# Fitting an antibody to a MoaD/ThiS family protein

How can an antibody grip a surface where acidic side chains lie among glycines, alanines and leucines? Carboxylates need polar partners to replace the water they lose, while small residues offer little to hold except their backbone. This site on a MoaD/ThiS family protein from Gammaproteobacteria poses both problems.

Target: MTTVTVRIPSPLRSHADGQAELTVSGATVGEILVELARRYPALGQRLLTPEGAVRPYVNLFVGERNLNALAGLDTPLQGGEVISVLPAVAGGQRGKGIRRA

Starting antibody Fv: VH: EVQLQESGPSLVKPSQTLSLTCSVTGDSISNYPWSWIRKFPGNKLEYMGYITAEGNTNYHPSLKSRISITRDTSKNQHYLQLSSVTTEDTATYYCANLSQAYWGEGTLVTVSA VL: DIVLTQSPATLSVTPGDSVSLSCRASQSVSRTLHWYQQKSHESPRLLIKYAELLMSGIPSRFSGSGSGTDFTLSINSVETEDFGMYFCQQSKSFSQTFGGGTKLEIK

Folding the sequences together gives this model.
């Protein structure tokens, strides 16, 4: 059983019972997100389309690596990874979620 | 709407290199990983490999010595090359984005003397 | 590679019948098992993702179940457009693999 930690950004924590981190089991990033959406439907709607694809303005990291440098939702997990959920920076804007006090 | 279209020669001689192009419209290829899959006569499907959104590749071990997946982001295309082909490489070749369930129409490539 | 064994190889039915197609993995794939339909001269069409998630636009007569090594695709009251090939696919490990397929044909 492969478990990982999913880090939830502050704006989305109300959809995860206020939690900043969740422990989730799954063999791939896609399985993790589907399970997360099962447990927290409102969070899932912010992250995934009804078809289970990642919404365009959401970035996912496995450790320090962007999912785009990996195999997307098919990225395999070994256990103990940290998956970080971040809003994508539109138009090259950066730090929109981190530039305020 | 994202669309994928394979193109390339339908007939390739043994020992030569099979080269196919996947043209993508409707989104940037830099946003997704892209895969090549082939279907043999007799309906067996084989996953050949992928290229990530950032351009890194990973190939099926049985093909690793013969396969190359590359891309040209300015043309929004990615490419399959399979060297040293034999008649056993005769198949319908698809480009795909499996996460979004996007598939090209497929192109039959026959390897024949 | 993870081997996916589909059974039966051919399933002959009359429209209106309900059927189950089996996919067995040589080792656990957790729930990262997906089902495709492919009709002659068409591209594969994803029906079910992650064992049981029905894709948008797929009729509700299709359903999936299973986890680990044993998976089932069910078609409740087969319709004439359902005849064709059905493949399972695992994406748990990189050398992603497909099953050998089940041909669903009219009796």
């Amino acid at each position: 059983m492969t478990t990982v930690t999913v880090r939830i950004p502050s704006p989305l924590r109300s959809h995860a019972d206020g939690q900043a981190e969740l422990t989730v089991s799954g063999a791939t990033v896609g399985e993790i997100l589907v399970e997360l959406a099962r447990r927290y439907p409102a969070l899932g709607q912010r992250l995934l389309t009804p078809e289970g694809a990642v919404r365009p303005y959401v970035n996912l990291f496995v450790g320090e690596r962007n999912l785009n440098a990996l195999a997307g939702l098919d990225t395999p997990l070994q256990g103990g990874e940290v998956i970080s959920v971040l809003p994508a920076v539109a138009g090259g804007q950066r730090g929109k979620g981190i530039r305020r006090a | 709407e994202v669309q994928l279209q394979e193109s390339g020669p339908s007939l390739v001689k043994p020992s030569q290199t099979l080269s196919l192009t996947c043209s993508v419209t409707g989104d940037s290829i830099s946003n997704y990983p892209w895969s090549w899959i082939r279907k043999f006569p007799g309906n067996k499907l084989e996953y050949m490999g992928y290229i990530t959104a950032e351009g890194n590749t990973n190939y099926h071990p049985s093909l690793k010595s013969r396969i190359s997946i590359t891309r040209d982001t300015s043309k929004n295309q990615h490419y399959l090359q399979l060297s040293s082909v034999t008649t056993e490489d005769t198949a319908t070749y698809y480009c795909a984005n499996l996460s979004q369930a996007y598939w090209g129409e497929g192109t039959l490539v026959t390897v024949s003397a | 590679d993870i081997v996916l064994t589909q059974s039966p190889a051919t399933l002959s039915v009359t429209p209106g019948d309900s059927v189950s197609l089996s996919c067995r993995a040589s080792q656990s794939v957790s729930r990262t098992l997906h089902w495709y339909q492919q009709k002659s001269h068409e591209s594969p069409r994803l029906l079910i993702k992650y064992a049981e998630l029905l894709m948008s636009g797929i009729p509700s007569r299709f359903s999936g179940s299973g986890s680990g090594t044993d998976f089932t695709l069910s078609i409740n009251s087969v319709e004439t457009e359902d005849f064709g090939m059905y493949f399972c696919q695992q994406s748990k490990s990189f050398s992603q693999t497909f099953g050998g397929g089940t041909k669903l044909e009219i009796k």

All structures and binding changes here come from calculation, not experiment. Antibody residues are labelled heavy or light and numbered sequentially along each chain; the others belong to the target. Each variant is built on and compared with the reference, the best design so far.

## Heavy p.Tyr50Val

Can valine replace this CDR-H2 tyrosine?

Result: Computed binding goes down sharply. The tyrosine rests against target Ala71, and the variant has no reliable modelled position. Valine may be too short to fill that space.

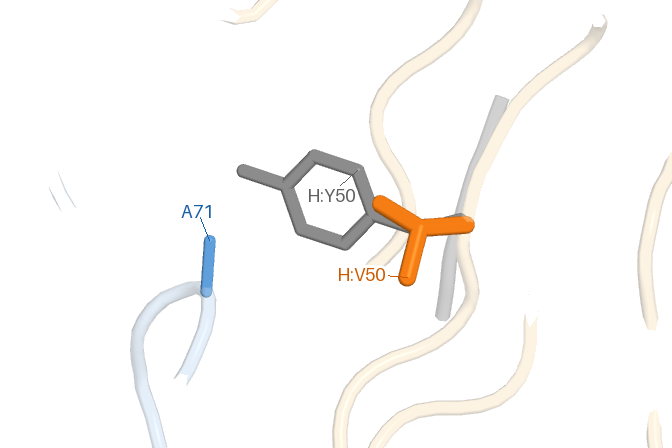
Heavy p.Tyr50Val with target Ala71; close-ups show old side chains gray, new ones orange and target residues blue. Each close-up shows one of several predicted models, with close polar atoms joined by dashes; the text counts only contacts that most of the models share.

## Heavy p.Asn31Lys + heavy p.Pro33Ala + light p.Ser30Phe

What happens when CDR-H1 and CDR-L1 change together?

Result: The calculation strongly disfavors the trio. In the reference, heavy Asn31 grazes target Asn68, heavy Pro33 brushes Ala71 and Gly72, and light Ser30 hydrogen-bonds to Glu31. Phenylalanine cannot make that bond, but the complex is too uncertain to blame one mutation.

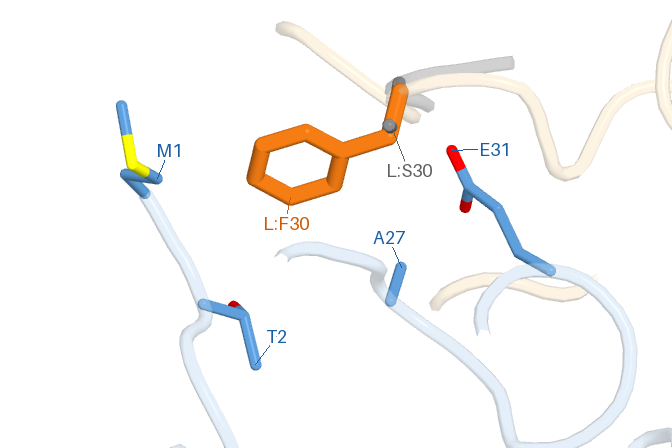
Light p.Ser30Phe with target Ala27 and Glu31.

## Heavy p.Ala53Leu

How does leucine fare here in CDR-H2?

Result: It is heavily disfavored by the calculation, with no dependable placement. The alanine lies against target Asn68, their backbones hydrogen-bonded. A larger side chain plausibly obstructs this close approach.

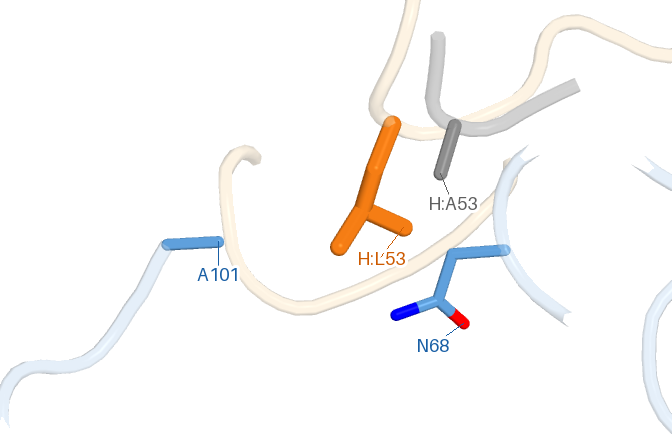
Heavy p.Ala53Leu with target Asn68 and Ala101.

## Light p.Arg31His

Can histidine stand in for this CDR-L1 arginine?

Result: Computed binding falls steeply. The arginine's backbone hydrogen-bonds to target Glu31; the variant's contacts cannot be trusted. Shorter and mostly neutral, histidine may suit the acidic surroundings less well.

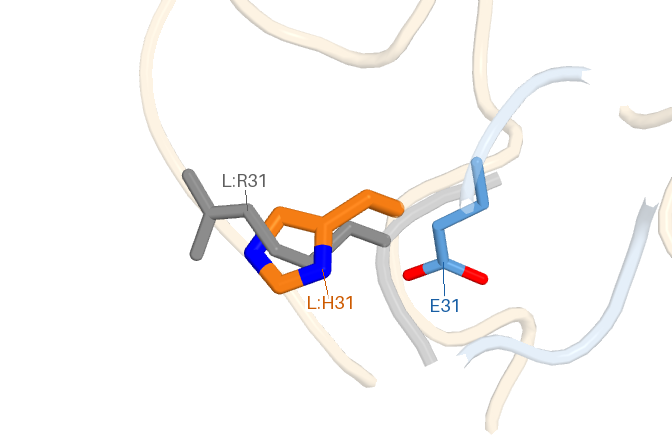
Light p.Arg31His with target Glu31.

## Heavy p.Thr52Ser

What does removing a methyl group from CDR-H2 do?

Result: Computed binding goes up, and this variant becomes the reference. Threonine touches target Ala69 and Leu70; serine keeps Ala69 and hydrogen-bonds to the Asn68 backbone. Heavy Asn56 gains a bond to the Ala69 backbone, and heavy Tyr50 reaches Leu70. The smaller residue seems to let the loop settle against the target's main chain.

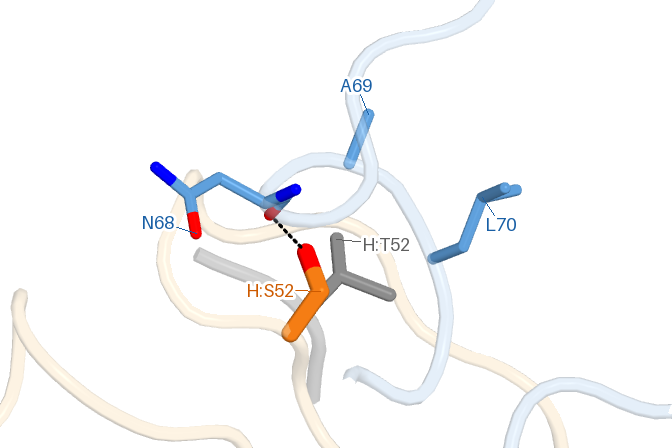
Heavy p.Thr52Ser with target Asn68, Ala69 and Leu70.

## Heavy p.Glu54Asp + heavy p.Ser99Arg + light p.Ser93Asp

What comes of shortening one acid while adding two charges?

Result: The calculation strongly favors the combination, and all three mutations carry forward. In CDR-H3, heavy Arg99 keeps serine's contact with target Leu73 and adds a salt bridge to Asp74. Heavy Asp54 preserves the Asn68 and Ala69 contacts, while light position 93, in CDR-L3, still has no steady partner.

Light Arg31 also gains a salt bridge to Glu31, and light Lys49 a hydrogen bond to the Glu51 backbone. Charge pairing is a likely contributor, though no mutation can be credited alone.

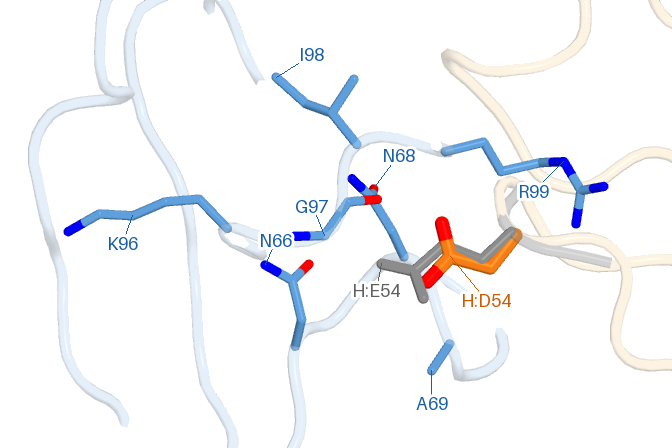
Heavy p.Glu54Asp with target Asn66, Asn68 and Ala69.

## Light p.Ser30Asp

How does an acid fare here in CDR-L1?

Result: Computed binding drops a long way. Serine's hydrogen bond to target Glu31 gives way to a carboxylate that touches Ala27 and sits near Glu31, probably repelling it. Light Arg31 also loses its salt bridges to Glu31 and Glu35.

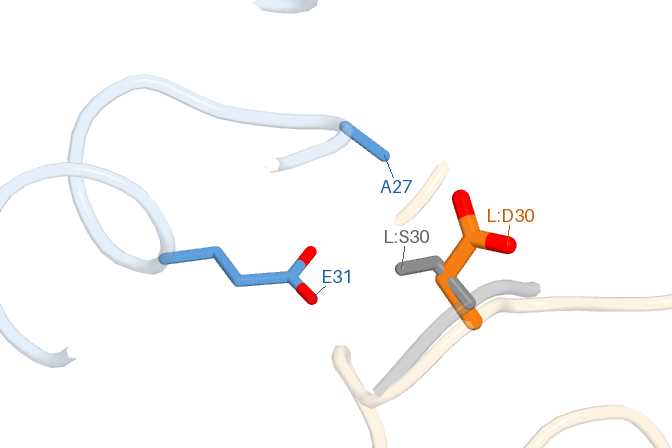
Light p.Ser30Asp with target Ala27 and Glu31.

## Heavy p.Asp54Gly + heavy p.Arg99Ser + light p.Thr32Ser

What follows from shrinking three side chains?

Result: The set is strongly disfavored by the calculation. Heavy Gly54 keeps the backbone bond to target Asn68 but loses packing against Asn68 and Ala69. Heavy Ser99 offers Asp74 a hydrogen bond in place of a salt bridge. Light Ser32, in CDR-L1, gains hydrogen bonds to Thr28 and Glu31, so the heavy-chain losses look the likelier cause.

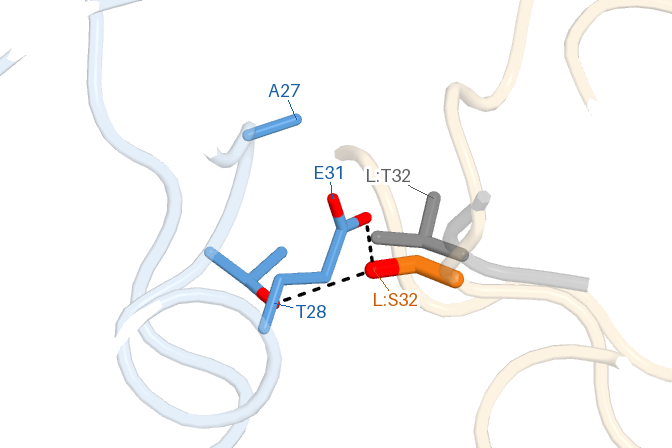
Light p.Thr32Ser with target Thr28 and Glu31.

## Light p.Arg31Asn + light p.Thr32Phe + light p.Leu53Ile

How do CDR-L1 and CDR-L2 respond to this trio?

Result: Computed binding goes far down, and the arrangement becomes uncertain. In the reference, light Arg31 pairs with target Glu31 and Glu35, light Thr32 lies against Thr28 and Glu31, and light Leu53 meets Val34. Lost charge, added bulk or altered branching could each matter.

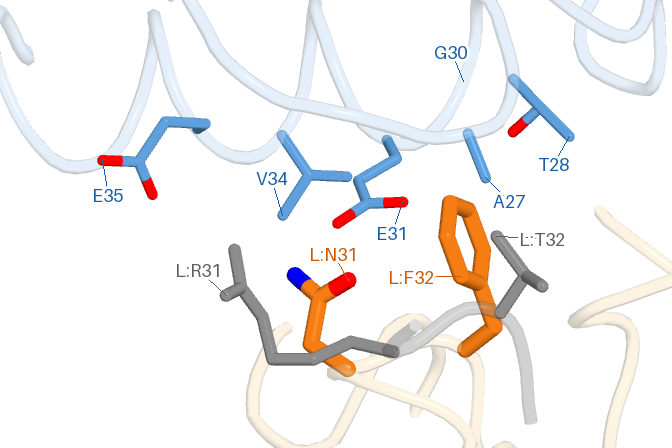
Light p.Thr32Phe + light p.Arg31Asn with target Thr28, Glu31 and Glu35.

## Light p.Thr32Ser

What does this mutation do alone?

Result: The calculation favors it, making it the new reference. Where threonine only packs, serine hydrogen-bonds to target Thr28 and Glu31, and its backbone also bonds to Glu31. These gains apparently outweigh losing the light Arg31 bridge to Glu35 and the heavy Tyr50 contact with Leu70. This further implicates the heavy-chain mutations that accompanied it earlier.

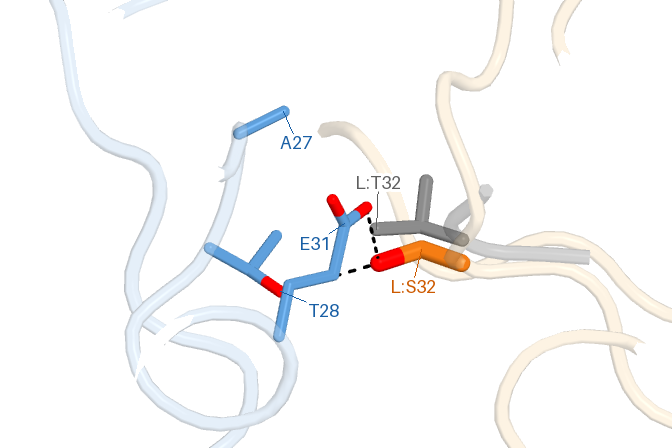
Light p.Thr32Ser with target Ala27, Thr28 and Glu31.

## Heavy p.Arg99Asn

Can a neutral amide serve here in CDR-H3?

Result: Computed binding goes down. Asparagine touches target Gly72 and Leu73 and bonds to the Leu73 backbone, but the Asp74 salt bridge disappears. Heavy Ser52 and heavy Asp54 also lose their bonds to Asn68. New contacts elsewhere, including with Glu51, apparently do not compensate.

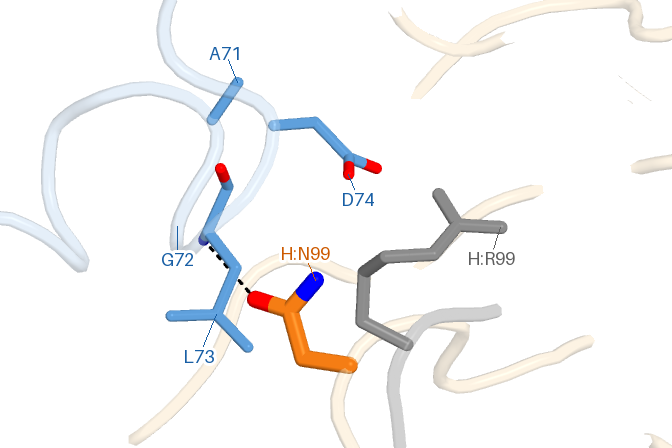
Heavy p.Arg99Asn with target Leu73 and Asp74, the old binder laid onto the new pose.

## Light p.Arg31His

How does histidine fare in the current reference?

Result: The calculation disfavors it, less severely than before. Both residues touch target Glu31 and bond to it through their backbone, so the contacts do not explain the decline. Reduced positive charge remains a possible reason.

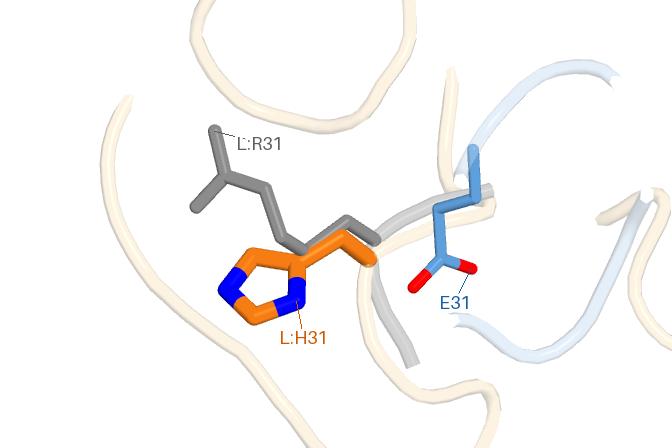
Light p.Arg31His with target Glu31.

## Heavy p.Tyr50Val + heavy p.Asp54Asn + light p.Lys92Ile

What if valine returns with two other mutations?

Result: Down goes computed binding, by a wide margin, leaving no trustworthy complex. Heavy Tyr50 and heavy Asp54 normally cover target Ala71, Asn68 and Ala69, whereas light Lys92 in CDR-L3 only skims Ala27, Thr28 and Pro76. Valine, already disfavored alone, is the leading suspect.

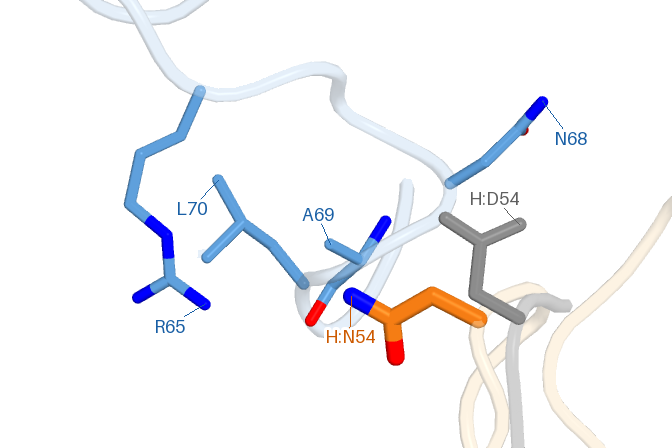
Heavy p.Asp54Asn with target Asn68 and Ala69, the variant laid onto the earlier design's pose.

## Heavy p.Tyr50Trp + heavy p.Asp54His + heavy p.Tyr102Leu

What about bulkier CDR-H2 residues alongside a CDR-H3 change?

Result: This variant is strongly disfavored by the calculation and cannot be placed reliably. Heavy Tyr102 has no lasting target contact to lose. The new rings might crowd target Ala71, Asn68 and Ala69, but their effects are not separated.

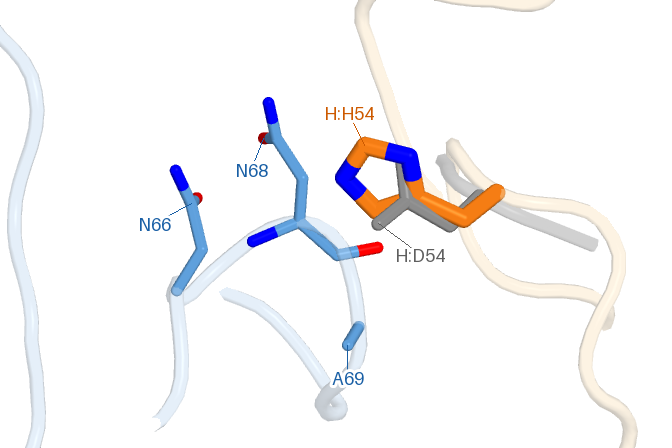
Heavy p.Asp54His with target Asn68 and Ala69, the variant laid onto the earlier design's pose.

## Light p.Lys49Leu

Does swapping this framework lysine for leucine matter?

Result: Computed binding holds about level, and the reference stays. Lysine's hydrogen bond to the target Glu51 backbone vanishes, and leucine finds no steady partner. Light Leu53 gains contact with Val34, perhaps offsetting the loss.

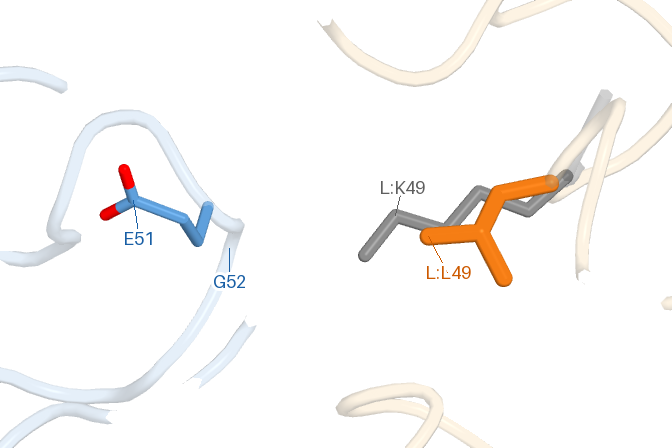
Light p.Lys49Leu with target Glu51 and Gly52.

## What this target wants

The best design carries heavy p.Thr52Ser + heavy p.Glu54Asp + heavy p.Ser99Arg + light p.Thr32Ser + light p.Ser93Asp. Its interface is modelled with confidence, and its predicted binding far exceeds that of the starting antibody.

Final sequence: VH: EVQLQESGPSLVKPSQTLSLTCSVTGDSISNYPWSWIRKFPGNKLEYMGYISADGNTNYHPSLKSRISITRDTSKNQHYLQLSSVTTEDTATYYCANLRQAYWGEGTLVTVSA VL: DIVLTQSPATLSVTPGDSVSLSCRASQSVSRSLHWYQQKSHESPRLLIKYAELLMSGIPSRFSGSGSGTDFTLSINSVETEDFGMYFCQQSKDFSQTFGGGTKLEIK

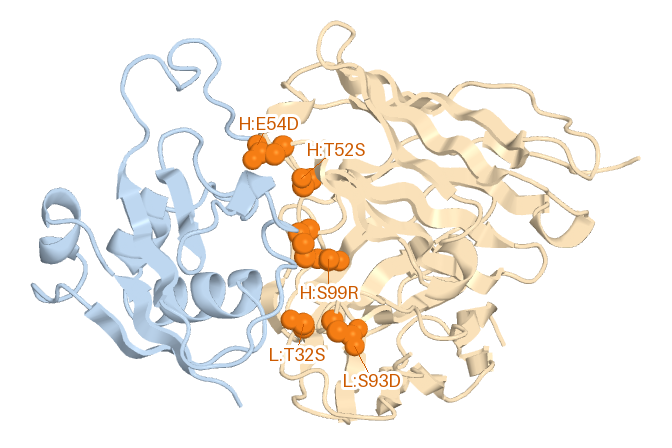
The final complex, target pale blue and binder pale orange, with side chains that differ from the start as orange spheres.

The predictions favor compact CDR-H2 residues along target Asn68 and Ala69: heavy Ser52 and heavy Ala53, with heavy Asp54 compatible though never tested alone. They favor keeping heavy Tyr50 against Ala71 and the long, positive heavy Arg99 at Leu73 and Asp74. Around Glu31, they prefer small hydroxyl side chains at light positions 30 and 32, flanking light Arg31. Light Lys49 appears replaceable.

The calculations argue against an acid at light 30, histidine at light 31, valine at heavy 50, leucine at heavy 53 and losing the charge at heavy 99.